User: The target is a HEAT repeat-containing protein from Jatrophihabitans.

Target sequence: MSLTLPVSATSELVRFLLDRLDEDDDELRHLARDETRGAAPKERERGLRSADRLRAEIIAKRHVIGDLQQLLILRDLPSEKTVRDAATQALRALAAPYAEHRQYRTEWRAPKRR

Starting minibinder: SWIDMFIDLAKFLAKKEPGSKALQILLRFFIRLAKTSRLSDEQRSELKKIVDSFDDKDPTKDLVKELKEALKKR

This is the structural model for those sequences.
């Protein structure tokens, strides 16, 4: 099982992940709004803090994907393959929660080690 | 975790390619995670070991110093 993917397949994986994060972000905004509607002030504040935290996690994941893309475009490095393999494996791990999505592709599945 | 894999990559690059662009990207990545409290205690400990093993070499010197400071905050 290869730890690396072709450049075009890696681009598709990144697009898939960003689309899934956009959907998660949108769903989170709807859920946070529904949970705080009509709630007492204390419960409302708690719900808004929870939503903010979860949204911050999505933002952090987007930053991580950006960093991974930077690693994937590096060229002319002695350890280029090792860096690319690590970045690709991280992308595969980030995609694992979405493995049941109809657009998920089986070649993105991480090699079985766990 | 995938963060643990990147910690291992940073250890490798610190020895094999000190000052590399890949190492600089990883150090900035870890600074961001440390400042936003997204690192476990185990991950912070491993990163402290890495930064303590660095020579003061340009261009990573400032990034190493910044990461050390970010790791002191919890």
């Amino acid at each position: 099982m290869s730890l690396t993917l072709p450049v075009s397949a890696t681009s598709e994986l990144v697009r898939f992940l960003l689309d899934r994060l956009d959907e998660d972000d949108d769903e989170l905004r709807h859920l946070a709004r529904d949970e705080t509607r009509g709630a007492a002030p204390k419960e409302r504040e708690r719900g808004l803090r929870s939503a903010d935290r979860l949204r911050a996690e999505i933002i952090a994941k987007r930053h991580v994907i950006g960093d991974l893309q930077q690693l994937l475009i590096l060229r002319d490095l002695p350890s280029e393959k090792t860096v690319r393999d690590a970045a690709t494996q991280a992308l595969r791990a980030l995609a694992a929660p979405y493995a049941e999505h109809r657009q998920y592709r089986t070649e993105w599945r991480a090699p079985k080690r766990r | 975790s995938w963060i643990d894999m990147f910690i291992d990559l940073a250890k490798f690059l610190a020895k094999k390619e000190p000052g590399s662009k890949a190492l600089q990207i990883l150090l900035r990545f870890f600074i961001r995670l440390a400042k936003t409290s997204r690192l476990s205690d185990e991950q912070r400990s491993e990163l402290k070991k890495i930064v303590d093993s660095f020579d003061d070499k340009d261009p990573t010197k400032d990034l190493v110093k910044e990461l050390k400071e970010a790791l002191k905050k919890r």

All structures and binding outcomes here are computed predictions, with no assay behind them.

What happens with W2Y, T36A and R38M in the binder?

Expert: This variant is a better predicted binder and becomes the running best. In the binder's first helix, Y2 keeps tryptophan's contacts with target A90 and A93 but trades V64 for L94. In the second, A36 grazes target A60, while loop residue M38 settles against target K61. Removing a positive charge near that lysine may help, though the edits share the credit.

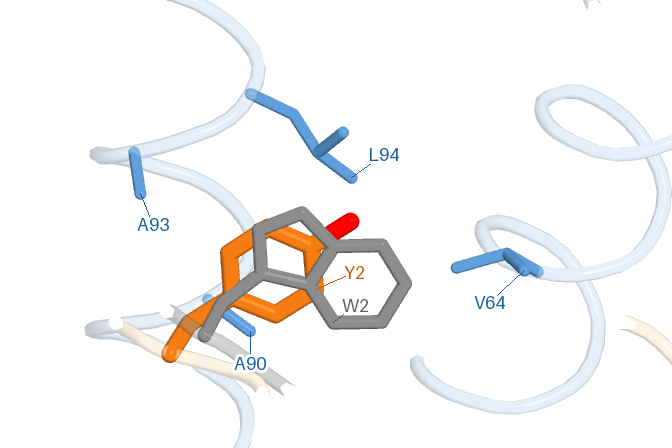
W2Y beside target V64, A90, A93 and L94, with the old side chain gray, the new one orange and target residues blue. These views use one predicted model apiece and draw its polar contacts as dashes; the discussion ignores those that don't recur across predictions.

User: What about F6Y, I25V and A36D on top of that?

Expert: The result is a much poorer predicted binder. F6, in the first helix, lies against target L68, L71, A86, A87 and A90; tyrosine keeps only L68 and A90. In the second helix, the shorter V25 loses target Q70 and L74, while D36 still just brushes A60. A hydroxyl in a nonpolar patch and thinner packing are both plausible costs.

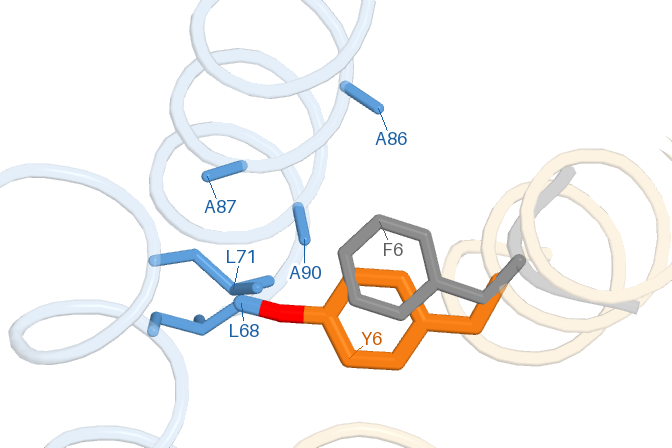
F6Y with target L68, L71, A86, A87 and A90.

User: And E17R with R32Y?

Expert: That also gives a much poorer predicted binder than the running best. The binder's loop residue E17 hydrogen-bonds to target S79, including its backbone, and arginine loses those bonds. Y32 rests on target A60 and H63 but cannot keep arginine's salt bridge to D67. Binder R28 pairs with D67 instead, apparently without making up the loss.

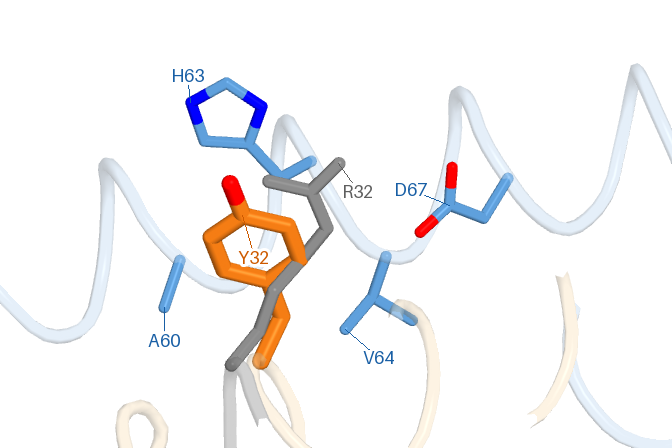
R32Y with target A60, H63, V64 and D67.

User: How do L9F, F12A and R28L fare?

Expert: They make a poorer predicted binder. F9 presses on target T82 and V83, where leucine only skimmed T82 and A86. A12 loses a faint touch on target S79, and L28 stays as marginal to D67 as arginine was. Binder E17 loses its bond to the S79 backbone, so the reshaped first helix may disturb the adjoining loop.

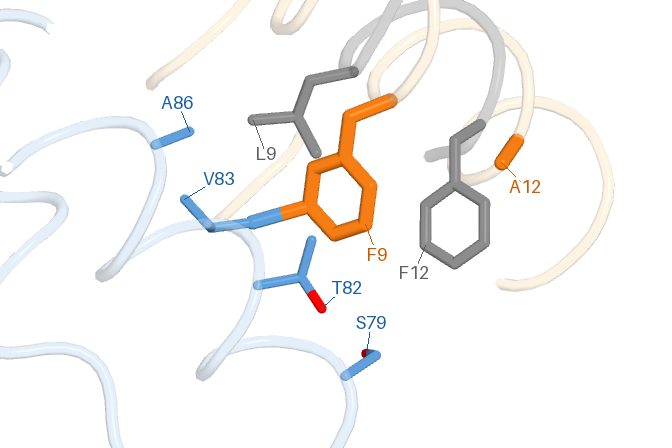
L9F and F12A with target S79, T82, V83 and A86.

User: What do A22N and I25S do?

Expert: The variant is a far poorer predicted binder, with no reliable placement on the target. In the running best, A22 sits against target V83, and I25 spans D67, Q70, L71 and L74. Making both second-helix residues polar probably spoils a largely hydrophobic fit.

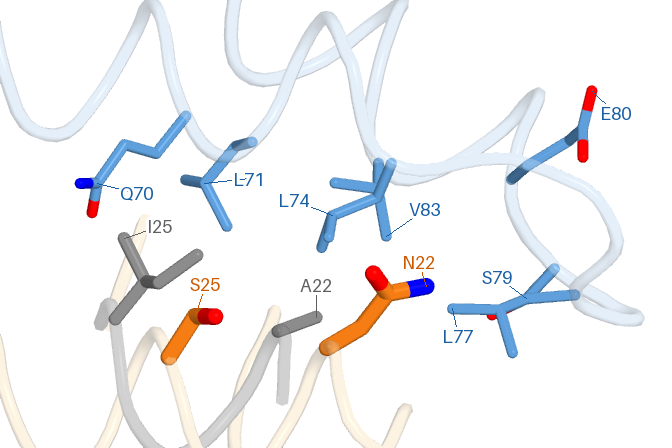
A22N and I25S with target Q70, L71, L74, L77, S79, E80 and V83.

User: Suppose the edits are F6L, L13V and M38F.

Expert: This is about as good a predicted binder as the running best, which stays. L6 keeps only target L68 from phenylalanine's patch, and V13, like leucine, grazes V83. F38 leaves target K61 to spread over R53, A56, E57 and A60. Gains and losses may cancel, or the ring at position 6 may be dispensable.

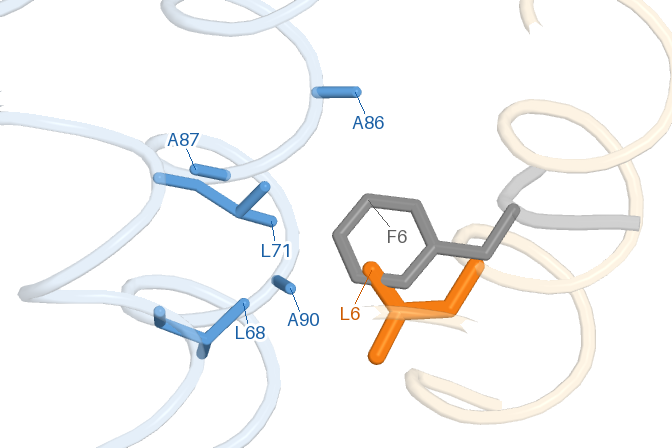
F6L with target L68, L71, A86, A87 and A90.

User: What about Y2K and A36R?

Expert: A much poorer predicted binder results, and its position on the target is uncertain. Y2 covers the nonpolar target residues A90, A93 and L94, likely a poor home for lysine's charge. Arginine also puts bulk and charge where A36 only brushes target A60. Either edit could be responsible.

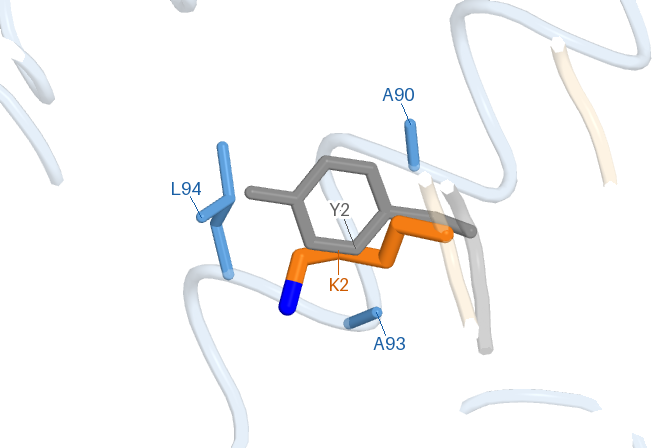
Y2K with target A90, A93 and L94.

User: And L26I, F29W and L33A, all in the second helix?

Expert: Together they yield a poorer predicted binder. I26 turns a slight touch on target L71 into firm contact, and W29 meets V64 and D67 as phenylalanine does. A33, however, no longer reaches target V64, and binder M38 leaves target K61. Lost nonpolar cover or tryptophan's bulk may outweigh the gain.

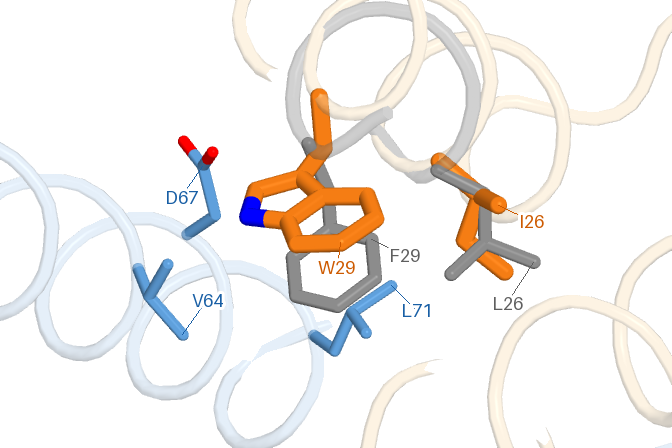
F29W and L26I with target V64, D67 and L71.

User: How about M5N, F6L and F12V?

Expert: This variant is a better predicted binder and takes over as the running best. N5 gives up methionine's contacts with target A86 and Q89, L6 keeps only A86, and V12 loses the faint touch on S79. Elsewhere, binder L9 gains target V83, F29 gains L68 and R32 gains V64. Smaller first-helix side chains may let the binder settle differently, but the contacts alone do not explain the improvement.

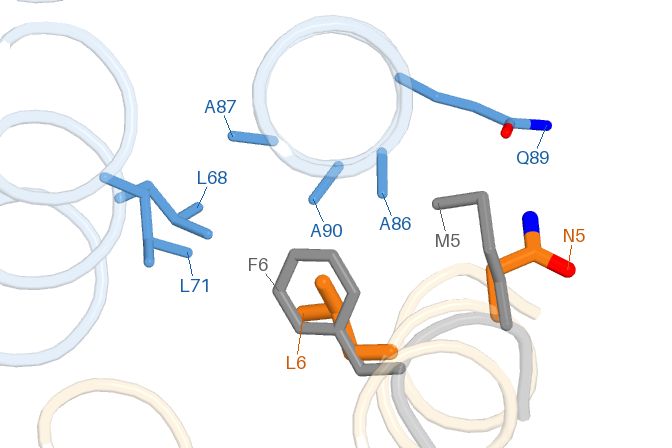
F6L and M5N with target L68, L71, A86, A87, Q89 and A90.

User: From there, what do L9I, A22R and I25L give?

Expert: They give a far poorer predicted binder, for which no dependable arrangement emerges. In the running best, L9 rests on target V83, I25 spans D67 to L74, and A22 sits lightly among L71, L74, L77 and V83. A long, charged arginine in that hydrophobic nook is the likeliest problem, although it is not tested alone.

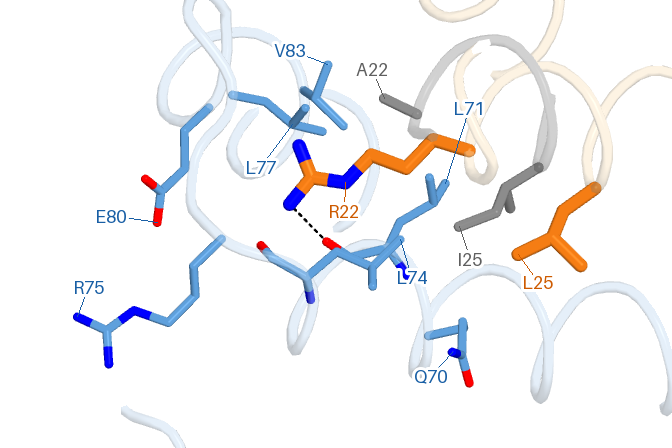
A22R and I25L with target Q70, L71, L74, R75, L77, E80 and V83.

User: What happens with L9R, K21Y and I25M?

Expert: Against the running best, this is a much poorer predicted binder. R9 meets target T82 instead of V83, Y21 keeps lysine's contact with L74, and M25 retains Q70, L71 and L74 but drops D67. Binder E17 also loses target P78 and its bond to the S79 backbone. A charge beside the nonpolar V83 may unsettle this end of the interface.

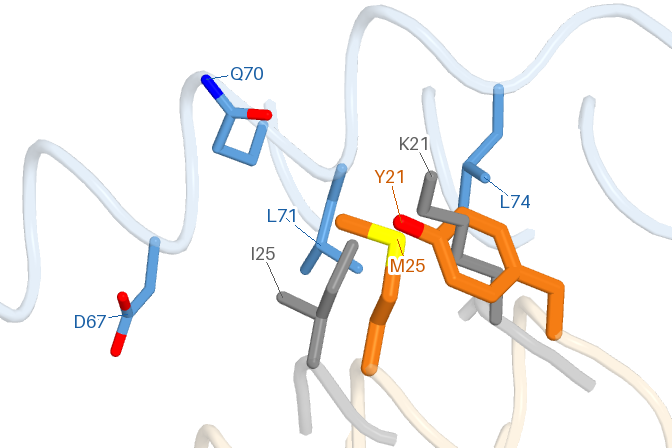
I25M and K21Y with target D67, Q70, L71 and L74.

User: And Y2W, N5Q and D62E?

Expert: The combination is a poorer predicted binder. W2 keeps target L94 but exchanges A90 and A93 for K61 and V64. Q5 skims target Q89, A90 and A93, where asparagine had no steady contact. Position 62, in the binder's fourth helix, stays off the interface. Tyrosine may suit the alanine patch better, consistent with the earlier variant containing W2Y.

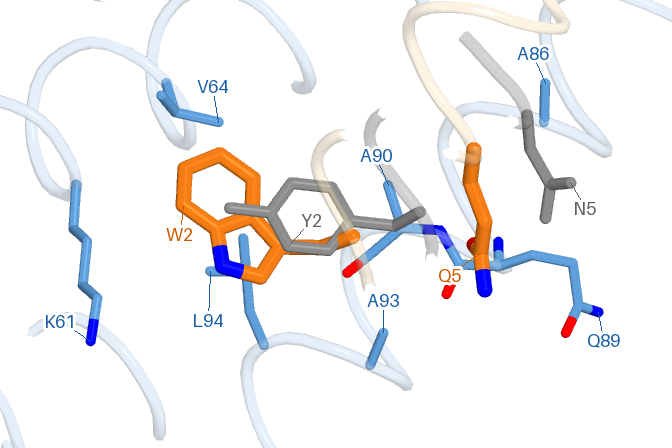
Y2W and N5Q with target K61, V64, A86, Q89, A90, A93 and L94.

User: What about L13I, I25L and F29W?

Expert: The variant is a much poorer predicted binder and cannot be placed with confidence. L13 only grazes target S79, whereas I25 and F29 together cover the target helix from V64 to L74. Both variants containing W29 lose ground, suggesting it is too bulky, though other edits accompany it each time.

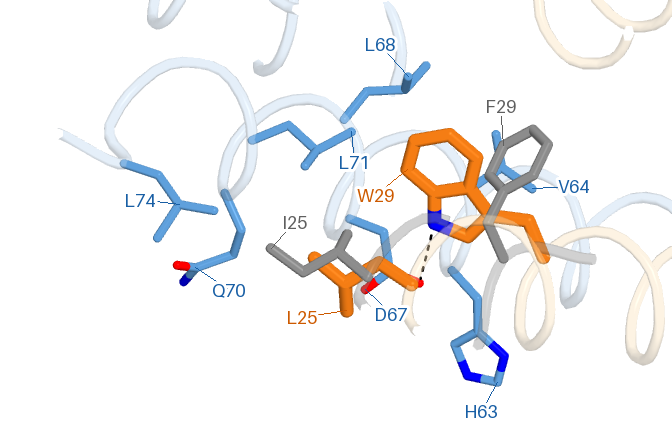
F29W and I25L with target H63, V64, D67, L68, Q70, L71 and L74.

User: How do K21W, I25L and F29L compare?

Expert: They make neither a better nor a poorer predicted binder, so the running best stands. W21 still touches target L74, while L25 loses it but keeps D67, Q70 and L71. Of phenylalanine's partners, L29 retains only V64, and binder L6 shifts from target A86 to L68 and A90. Leucine is thus tolerated at 25 here, suggesting that the earlier setbacks with it depend on the accompanying edits.

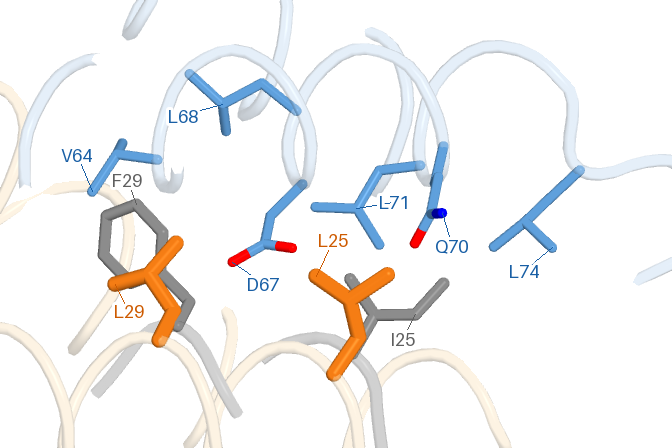
I25L and F29L with target V64, D67, L68, Q70, L71 and L74.

User: What do N5I and F29I do?

Expert: They produce a better predicted binder, the new running best. I5 lies against target A86 and Q89, restoring contacts that asparagine lacks. I29 holds target V64 and D67 but releases L68, which binder L6 picks up along with A90. Binder L9 also gains target A86. Compact hydrophobic side chains seem to let both helices fit well, though neither edit is isolated.

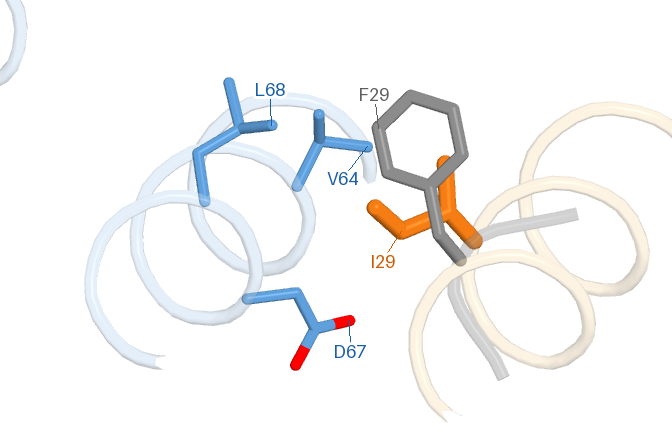
F29I with target V64, D67 and L68.

User: And I5V with I29M?

Expert: This is an equally good predicted binder, or close to it, and the running best is unchanged. V5 keeps target A86 and Q89, while M29 adds L68 to V64 and D67. Both positions appear to accept more than one aliphatic shape, and the extra contact brings no clear benefit.

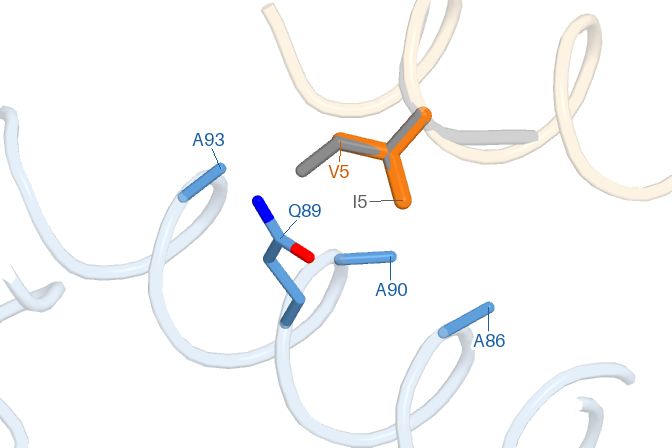
I5V with target A86, Q89, A90 and A93.

User: Which design comes out best overall?

Expert: The variant that introduces N5I and F29I, a far better predicted binder than the start. Relative to the starting sequence, it carries W2Y, M5I, F6L, F12V, F29I, T36A and R38M.

Final sequence: SYIDILIDLAKVLAKKEPGSKALQILLRIFIRLAKASMLSDEQRSELKKIVDSFDDKDPTKDLVKELKEALKKR

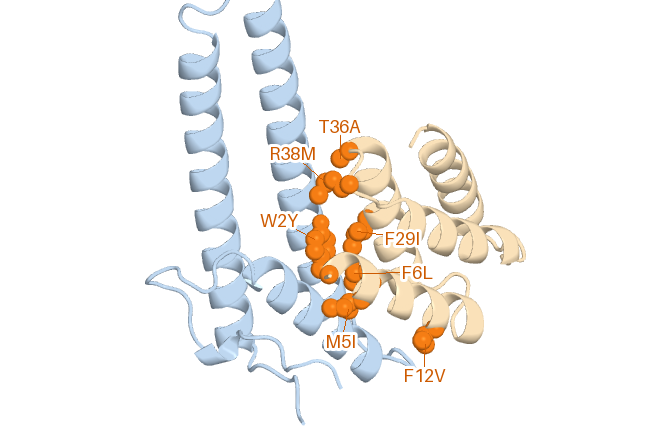
The whole final complex, with the target pale blue, the binder pale orange and side chains that differ from the start as orange spheres.

User: So what does this target want from a binder?

Expert: The predictions favor two helices presenting mostly medium-sized hydrophobic side chains. On the first, they favor tyrosine at 2 against target A90 and L94, isoleucine or valine at 5 against A86 and Q89, and leucines at 6 and 9 against L68, A90 and V83. On the second, they favor a small alanine at 22 beside target V83, isoleucine at 25 over D67, Q70 and L71, isoleucine or methionine at 29, and leucine at 33 over V64.

The main polar anchor is binder E17, hydrogen-bonded to target S79. At the edges, binder K21 meets target L74 and M38 meets E57 and K61. Binder R32 ends up against target A60 and H63, so its early salt bridge to D67 may not be essential.

The predictions disfavor variants with charge at binder positions 2, 9, 22 or 36, polar residues at 22 and 25, tyrosine at 6, tryptophan at 29, or weakened bonding from E17. Each of these comes with other edits, so the individual preferences remain inferences.